# Varying a nanobody against a Uma2 family endonuclease

The target is a Uma2 family endonuclease from Kitasatospora purpeofusca.

Target sequence: MSSVVLGLPERSRVEVIGGEFVVAPYPPVVHAAIRSDLHEGLFRAESRDEGFPWQVLQHVGVDLAEVWDGYCPDLVLVSAEVDLLESAEDRYLRPDEISLVAEVTAYPGAHNDRRPVSGKPTKWSGYARSGVPCYLLVDRDPRQPGVTLFGEPNKAEAAYRTLG

Starting nanobody, numbered sequentially along the chain: QVQLVESGGGMVQPGGSLRLSCAASGFTFSDYYMSWVRRAPGKGPEWVSTINKDGNGTPYADSVKGRFTISRDNAKNTLYLQMNSLKPEDTALYYCAALKLPGYDFHWGQGTQVTVSS

Here is the predicted structure of the unmutated complex.
């Protein structure tokens, strides 16, 4: 594997954020557990709503062509009407197919899930510039832990409004 | 088997130009984002530029913006970096990298040395 030559972990997940290849380490168990809890919560909502209009996906790639980036969100809601089974094996989702993305922070790299502080793009700003309607941030920072729902993206400013 | 082979490095004086090439084989080149990354002596890797699959998205690091131009020829499976107005700070080993976005498989070349000195 060529990634081993440069000292990268084998089977590293790689995203493009602001044009830069960003390598993510394999997530810890607690991250996976939180992601599982989010999925279970959506499954319970689906069970209560016979017309639940979304498919819940994990570990899928999103091609953000408008900003020339590519992300792998922790969890994605896609309209139930999108025909994913017709797709090629290596198909990526487009922002116009996505109703919500969720990101659970992990270290290193949690800043890439948040609103930019230095003017450099993050996934938060990339999703907003691409018009993804909702962004759910599960921030594991022990100093300020929280779950924040962002929405109403402003594409020109690459920013969301906090909804809750 | 996947191969990325950089070439076109060498020694130049400040203000000079070089054109780097990266020949790719063993994968469907047009499906991949391509990137240049450089490593100066004693430093970690520094991202230089990326080009998307269609060639219409080409972000650059601030340190090279306006001086370097990334391009690709999908028919020849080749990535390029035109480097103008070279400075001693550009001295580094330059690698090309390929990623099918987003994903777990990415590839790096062996690098080509660029040395800018009086």
């Amino acid at each position: 594997m060529s990634s081993v030559v440069l000292g990268l972990p084998e089977r590293s997940r790689v995203e493009v954020i602001g044009g830069e290849f960003v390598v993510a380490p394999y997530p810890p168990v607690v991250h996976a557990a939180i992601r599982s809890d989010l999925h279970e919560g959506l499954f319970r909502a689906e069970s209560r709503d016979e017309g639940f209009p979304w498919q819940v996906l994990q570990h899928v790639g999103v091609d953000l062509a408008e900003v020339w980036d590519g992300y792998c969100p922790d969890l994605v809601l896609v309209s139930a009407e999108v025909d994913l089974l017709e797709s090629a094996e290596d198909r990526y989702l487009r922002p116009d197919e996505i109703s919500l993305v969720a990101e659970v922070t992990a270290y290193p790299g949690a800043h890439n899930d948040r609103r930019p502080v230095s003017g450099k793009p993050t996934k938060w700003s990339g999703y907003a510039r691409s018009g993804v309607p909702c962004y759910l941030l599960v921030d594991r920072d022990p100093r300020q832990p929280g779950v924040t729902l962002f929405g109403e993206p402003n594409k020109a400013e690459a920013a969301y409004r906090t909804l809750g | 088997q996947v191969q990325l082979v950089e070439s076109g490095g060498g020694m130049v004086q400040p203000g000079g130009s070089l054109r780097l090439s990266c020949a790719a084989s063993g994968f469907t080149f047009s499906d991949y984002y391509m990137s240049w990354v450089r490593r100066a002596p004693g430093k970690g890797p520094e991202w230089v530029s990326t080009i998307n699959k269609d060639g219409n998205g080409t972000p650059y690091a601030d340190s090279v913006k306006g001086r370097f131009t990334i391009s690709r020829d999908n028919a020849k499976n080749t990535l390029y970096l035109q480097m103008n107005s070279l400075k001693p700070e550009d001295t580094a080993l330059y690698y090309c990298a390929a990623l099918k976005l987003p994903g777990y498989d990415f590839h790096w070349g062996q690098g080509t040395q660029v040395t800018v000195s009086s």

All structures and binding effects here are computed, and confirming them would take experiments.

## 1. Candidate Y33L

With Y33L applied, predicted binding to the target is reduced. The binder's Tyr33, in CDR1, rests against two aromatic target residues, Phe21 and Trp68. The leucine variant cannot be placed on the target with confidence, so its contacts are unknown. Leucine is hydrophobic too, but it probably lacks the reach and flat face that this patch favors.

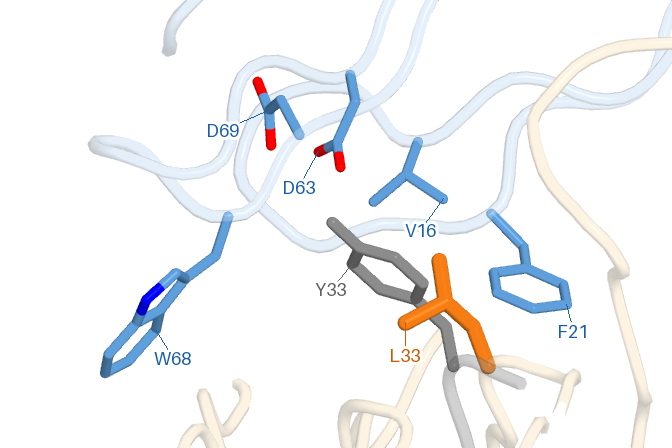
Y33L beside target Phe21 and Trp68, with the old side chain in gray, the new one in orange and target residues in blue. Each close-up shows one of several predicted models, with close polar atoms joined by dashes; the description keeps to bonds found in a majority of the models.

## 2. Candidate S35D/L101A

The binder bearing S35D/L101A is predicted to engage the target less tightly than the working design does. Ser35 in CDR1 touches target Phe21, while Leu101 in CDR3 meets target Val16 and makes a backbone hydrogen bond to target Tyr92. No reliable structure emerges for the variant. A charge beside a phenyl ring and a shortened hydrophobic side chain could each be costly, and the pair does not separate them.

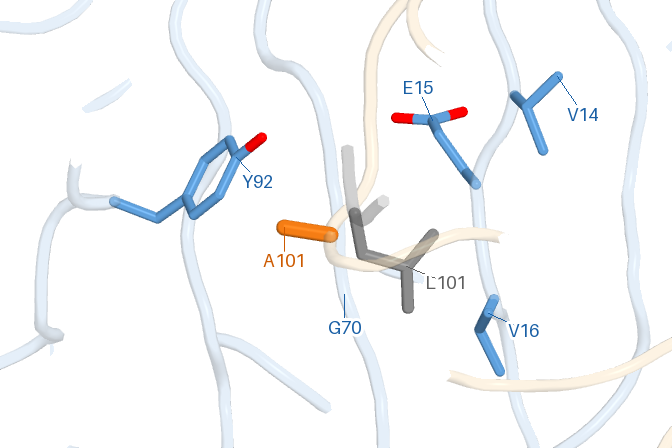
L101A with target Val14, Val16, Gly70 and Tyr92.

## 3. Candidate K53R/L99D

Once K53R/L99D is introduced, the nanobody becomes a much weaker binder in the predictions. Lys53 in CDR2 forms a salt bridge with target Asp63, and Leu99 in CDR3 lies against target Val14 and Phe21. The new arrangement is uncertain. Arginine preserves the positive charge, so suspicion falls mainly on the aspartate, which would bring a carboxylate into a nonpolar patch.

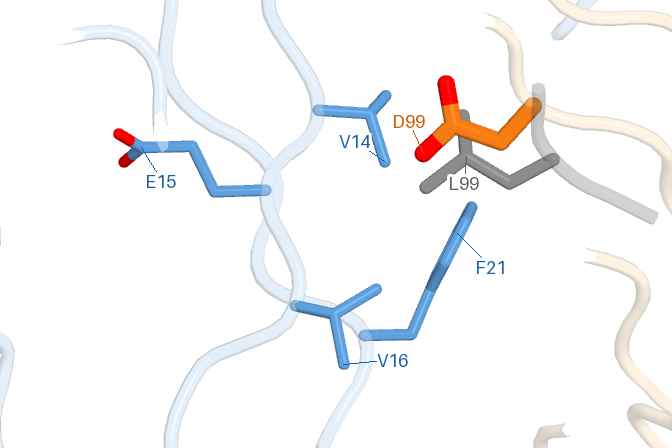
L99D with target Val14, Glu15, Val16 and Phe21.

## 4. Candidate K100V

With K100V applied, binding is expected to weaken. Lys100 in CDR3 lies along target Asp90 and pairs with its charge, while its backbone hydrogen-bonds to target Tyr92. The variant's contacts cannot be read reliably, but a short, neutral valine cannot form that salt bridge, which plausibly explains the loss.

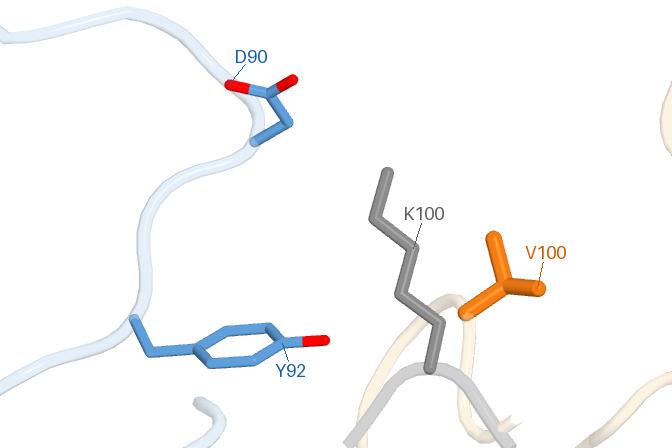
K100V with target Asp90 and Tyr92.

## 5. Candidate L99T/Y104S

The binder bearing L99T/Y104S is modelled as holding the target less tightly than the working design does. Both positions are in CDR3, where Leu99 covers target Val14 and Phe21 and Tyr104 lies along target Arg11, Ser12 and Arg13. Two small polar side chains would probably bury less surface, though without a dependable structure or single mutants the blame cannot be divided.

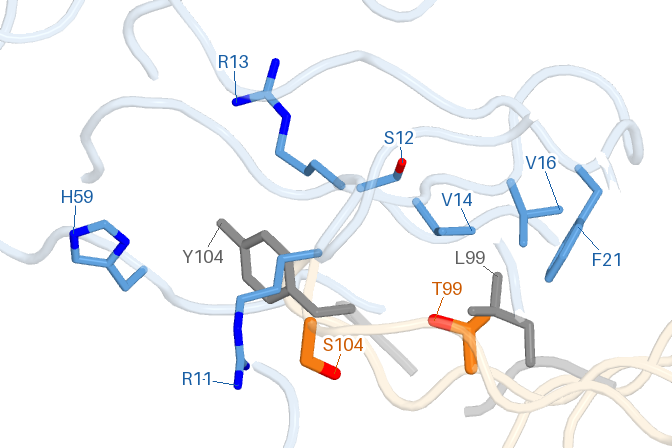
L99T/Y104S with target Arg11, Ser12, Arg13, Val14 and Phe21.

## 6. Candidate Y33W

Once Y33W is introduced, the nanobody is predicted to become a far tighter binder, and this variant is now the working design. Where Tyr33 touches target Phe21 and Trp68, Trp33 spreads across target Val16, Phe21, Asp63, Asp69, Gly70 and Tyr92. It also hydrogen-bonds to the backbone of target Trp68. The indole seems to suit this site by combining a broad surface with an NH donor.

Its neighbors adjust as well. The binder's Asp31 and Lys53 gain contacts with target Tyr92 as Lys100 loses its hydrogen bond there, and the binder's Leu101 trades target Val16 for Gly61.

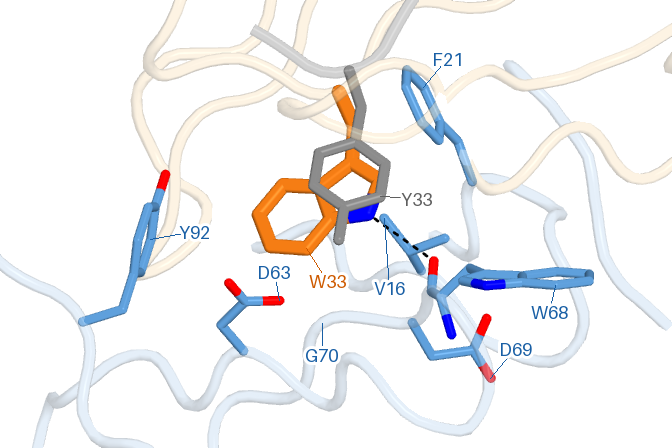
Y33W among target Val16, Phe21, Asp63, Trp68, Asp69, Gly70 and Tyr92.

## 7. Candidate G57K

With G57K applied, computed binding drops sharply. Gly57 in CDR2 only grazes target Trp68, and the lysine variant has no trustworthy placement, so the contacts do not explain a loss this large. The loop may need a backbone shape that glycine adopts easily, or it may lack room for a long side chain.

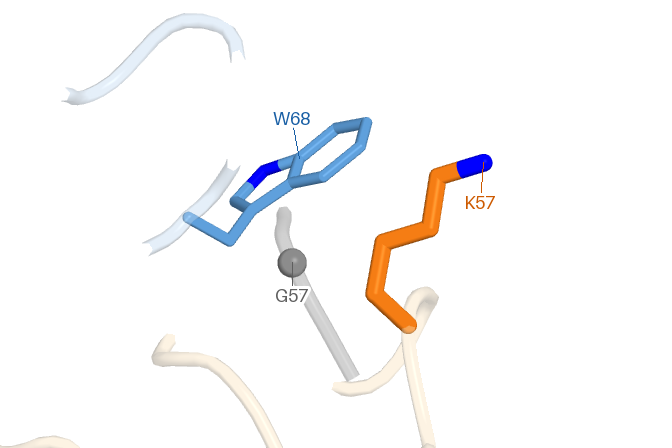
G57K next to target Trp68.

## 8. Candidate W33F

The binder bearing W33F is expected to engage the target less tightly than the working design does. Phe33 still meets target Val16, Phe21, Asp69, Gly70 and Tyr92, but loses target Asp63 and the hydrogen bond to the Trp68 backbone. The binder's Asn52 also parts from target Trp68. Since both phenylalanine and tyrosine trail tryptophan, an aromatic ring alone seems insufficient: the indole's size and the position of its donor probably both matter.

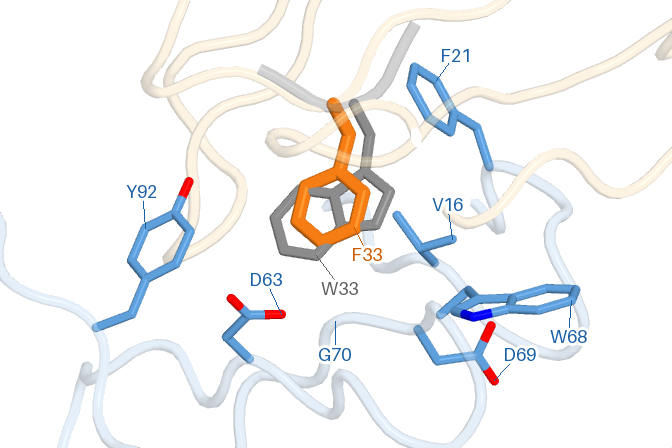
W33F with target Val16, Phe21, Asp63, Trp68 and Tyr92.

## 9. Candidate P59N/L101F

Once P59N/L101F is introduced, the predictions describe a far weaker binder. Asn59 in CDR2 touches target Gly19 as proline does, and Phe101 retains leucine's contacts with target Gly61, Gly70, Tyr71, Cys72 and Tyr92. Elsewhere, the binder's Asp31 loses its hydrogen bond to target Tyr92, its Trp33 leaves target Gly70, and its Arg39 reaches target Leu6. The bulkier ring may nudge CDR1 aside, but these modest shifts hardly account for the size of the drop.

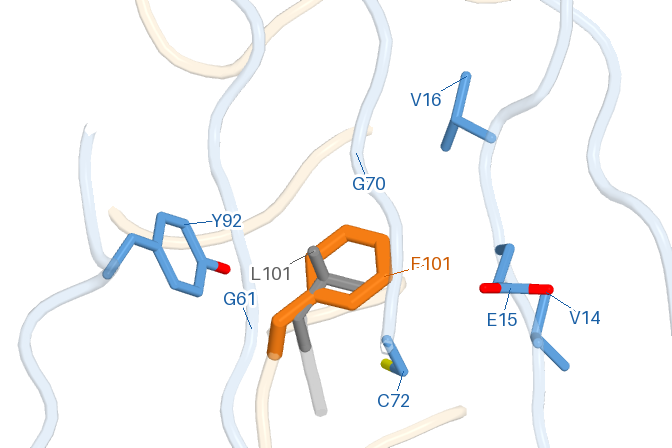
L101F with target Gly61, Gly70, Cys72 and Tyr92.

## 10. Candidate S35G

With S35G applied, predicted binding is greatly enhanced, and the mutation joins Y33W in the working design. The binder's Ser35 sits against target Phe21, whereas glycine scarcely reaches it, and the binder's Trp33 loses its contact with that ring too. Contacts alone therefore do not explain the gain. Removing a hydroxyl from beside a hydrophobic group may relieve crowding or spare the cost of burying it, which would also fit the poorer showing of the Asp35 candidate.

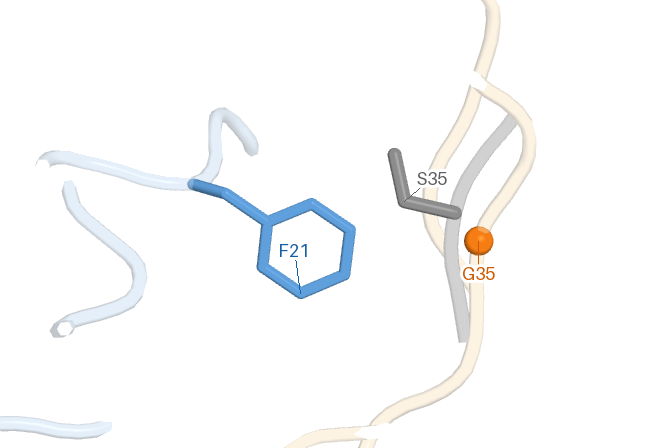
S35G next to target Phe21.

## 11. Candidate D31Y/K53R

The binder bearing D31Y/K53R is predicted to engage the target more tightly than the working design does, so both mutations are carried forward. Tyr31 in CDR1 keeps the backbone hydrogen bond to target Tyr92 and adds packing against target Asp90. It also removes a negative charge that lies near that aspartate in the starting design.

Like lysine, the binder's Arg53 pairs with target Asp63 and leans on target Tyr92. The visible change is at position 31, but neither mutation is tested alone. The result does support the idea that Asp99 is the main problem in candidate 3.

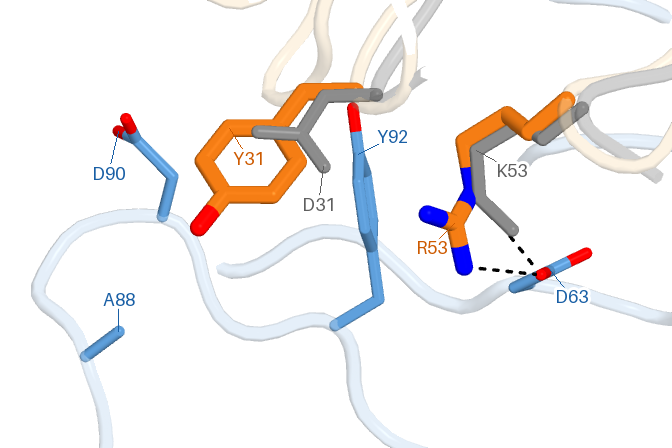
D31Y/K53R with target Asp63, Ala88, Asp90 and Tyr92.

## 12. Candidate Y31H

Once Y31H is introduced, the modelled binder is neither clearly tighter nor weaker, and the working design keeps Tyr31. Histidine reproduces both the packing against target Asp90 and the backbone hydrogen bond to target Tyr92. Either ring appears adequate, so the tyrosine hydroxyl is probably not essential.

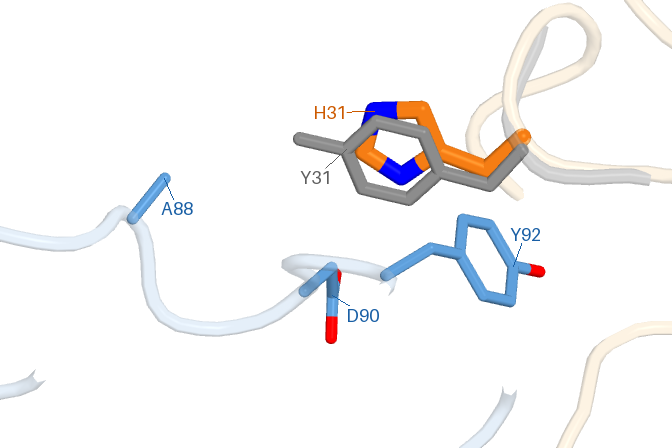
Y31H with target Ala88, Asp90 and Tyr92.

## 13. Candidate P59T

With P59T applied, computed binding is roughly maintained, and the binder's Pro59 stays. Threonine rests on target Gly19 just as proline does, suggesting that this contact does not require proline's rigid ring. That tolerance points toward Phe101 as the trouble in candidate 9, although asparagine need not behave like threonine.

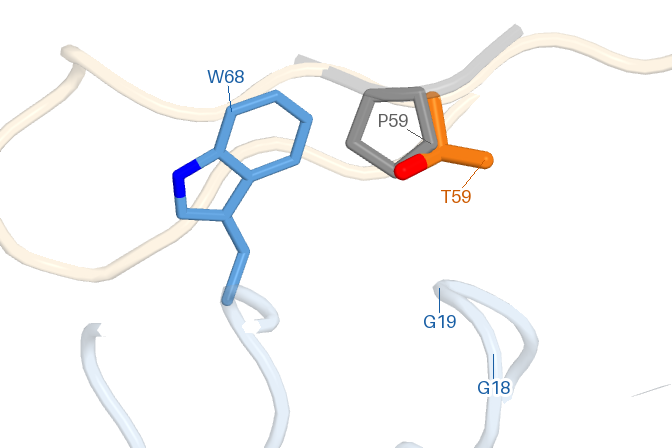
P59T with target Gly18, Gly19 and Trp68.

## 14. Candidate L101F/P102G

The binder bearing L101F/P102G is expected to hold the target less tightly than the working design does. In CDR3, Phe101 exchanges target Gly61 and Tyr71 for Glu15 and Val16. Pro102 fits against target His59 and Val60, which glycine merely brushes.

Although a few contacts form elsewhere, the binder's Trp33 loses target Asp63 and Tyr92 along with its hydrogen bond to the target backbone. A larger ring on a more flexible loop may disturb the tryptophan's fit, with either mutation contributing.

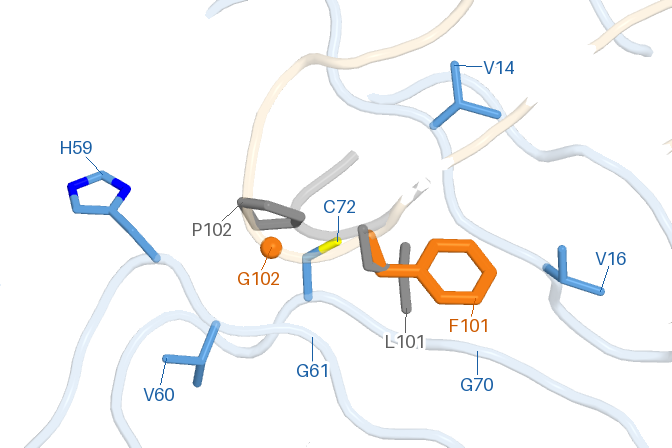
L101F/P102G with target Val16, His59, Val60, Gly61, Gly70 and Cys72.

## 15. Candidate Y104N

Once Y104N is introduced, predicted affinity is about the same, and the working design is unchanged. The binder's Tyr104 covers target Arg11, Ser12, Arg13 and Tyr26, while asparagine makes only glancing contact in that area. The binder's Leu101 also slips off target Gly61. Shedding this packing at little cost suggests that the tyrosine contributes less than its footprint implies.

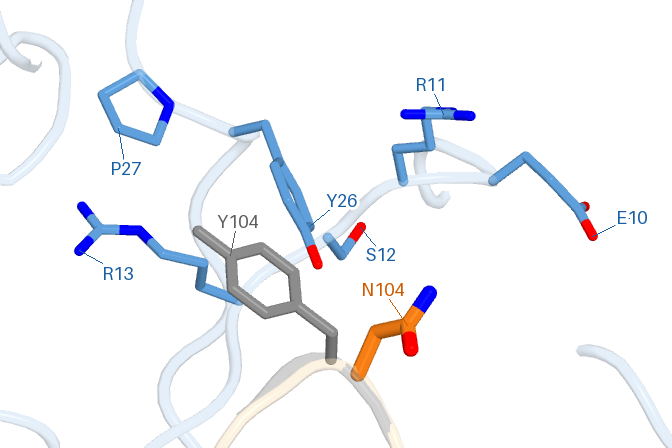
Y104N with target Glu10, Arg11, Ser12, Arg13 and Tyr26.

## 16. Candidate L101N/F106M

With L101N/F106M applied, modelled binding is reduced. In CDR3, Asn101 gives up leucine's packing and backbone hydrogen bond, only skimming target Val14 and Tyr92. Met106 keeps target Val14 and Phe21 but loses phenylalanine's contacts with target Val4 and Leu8. New hydrogen bonds appear elsewhere, yet the one from the binder's Trp33 disappears. Thinner hydrophobic coverage is a likely cause, at either position or both.

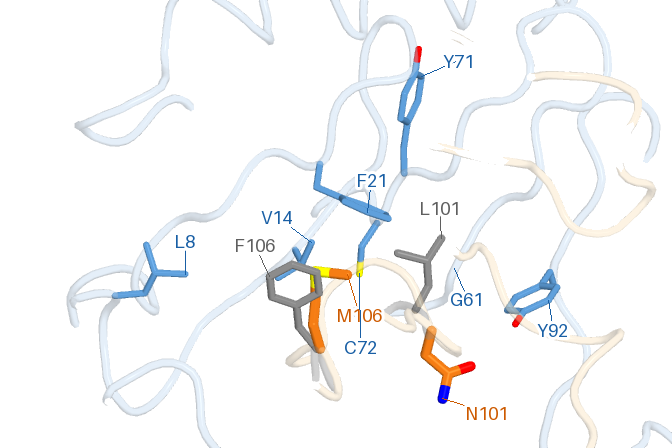
L101N/F106M with target Leu8, Val14, Phe21, Tyr71 and Tyr92.

## 17. Candidate Y104T/F106Y

Once Y104T/F106Y is introduced, the nanobody is predicted to become a much weaker binder. Its Thr104 replaces the tyrosine's packing with a backbone-to-backbone hydrogen bond to target Val14. Its Tyr106 holds target Leu8 and Val14 but loses Val4 and Phe21, and the salt bridge between the binder's Lys100 and target Asp90 breaks. Because position 104 tolerates asparagine, the added hydroxyl in the nonpolar surroundings of position 106 is the likelier culprit, though it is not tested alone.

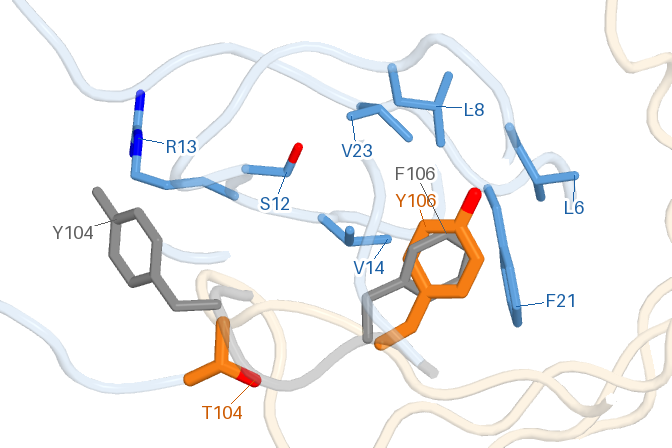
Y104T/F106Y with target Leu8, Ser12, Arg13, Val14 and Phe21.

## What this target wants from a binder

The best design overall is candidate 11, which carries D31Y/Y33W/S35G/K53R. Its interface is modelled with confidence, and its predicted binding is far stronger than that of the start.

Final sequence: QVQLVESGGGMVQPGGSLRLSCAASGFTFSYYWMGWVRRAPGKGPEWVSTINRDGNGTPYADSVKGRFTISRDNAKNTLYLQMNSLKPEDTALYYCAALKLPGYDFHWGQGTQVTVSS

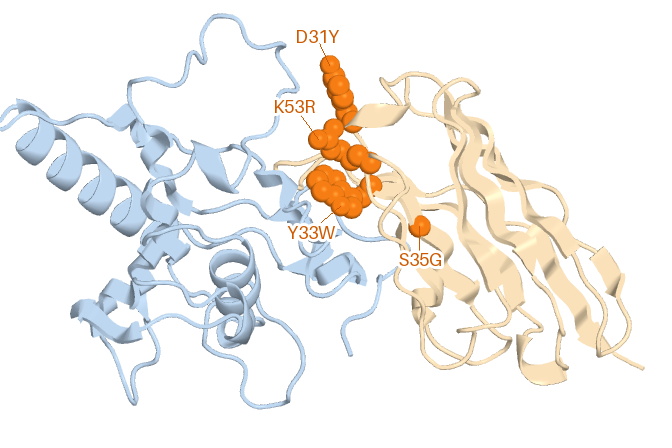
The whole final complex, with the target in pale blue, the binder in pale orange and the side chains changed by D31Y/Y33W/S35G/K53R as orange spheres.

The predictions most clearly favor two features of the binder's CDR1, each supported by a single mutation. One is tryptophan at position 33, which spans a broad patch and hydrogen-bonds to the backbone of target Trp68. The other is glycine at position 35, beside target Phe21.

In CDR3, the favored designs keep hydrophobic side chains: Leu99 and Phe106 over target Val14 and Phe21, Leu101 against target Tyr71 and Tyr92, and Pro102 against target His59 and Val60. This evidence comes from paired mutations, so it is less certain for any one position. Around that core, the predictions favor positive residues at binder positions 53 and 100, facing target Asp63 and Asp90, and tyrosine or histidine at binder position 31. There is some latitude at binder positions 59 and 104, which accept threonine and asparagine respectively.

The predictions argue against a smaller side chain at binder position 33, lysine in place of Gly57 and valine in place of Lys100. They also disfavor designs with phenylalanine at position 101, or with charged or polar groups in the hydrophobic contacts at positions 99, 101 and 106.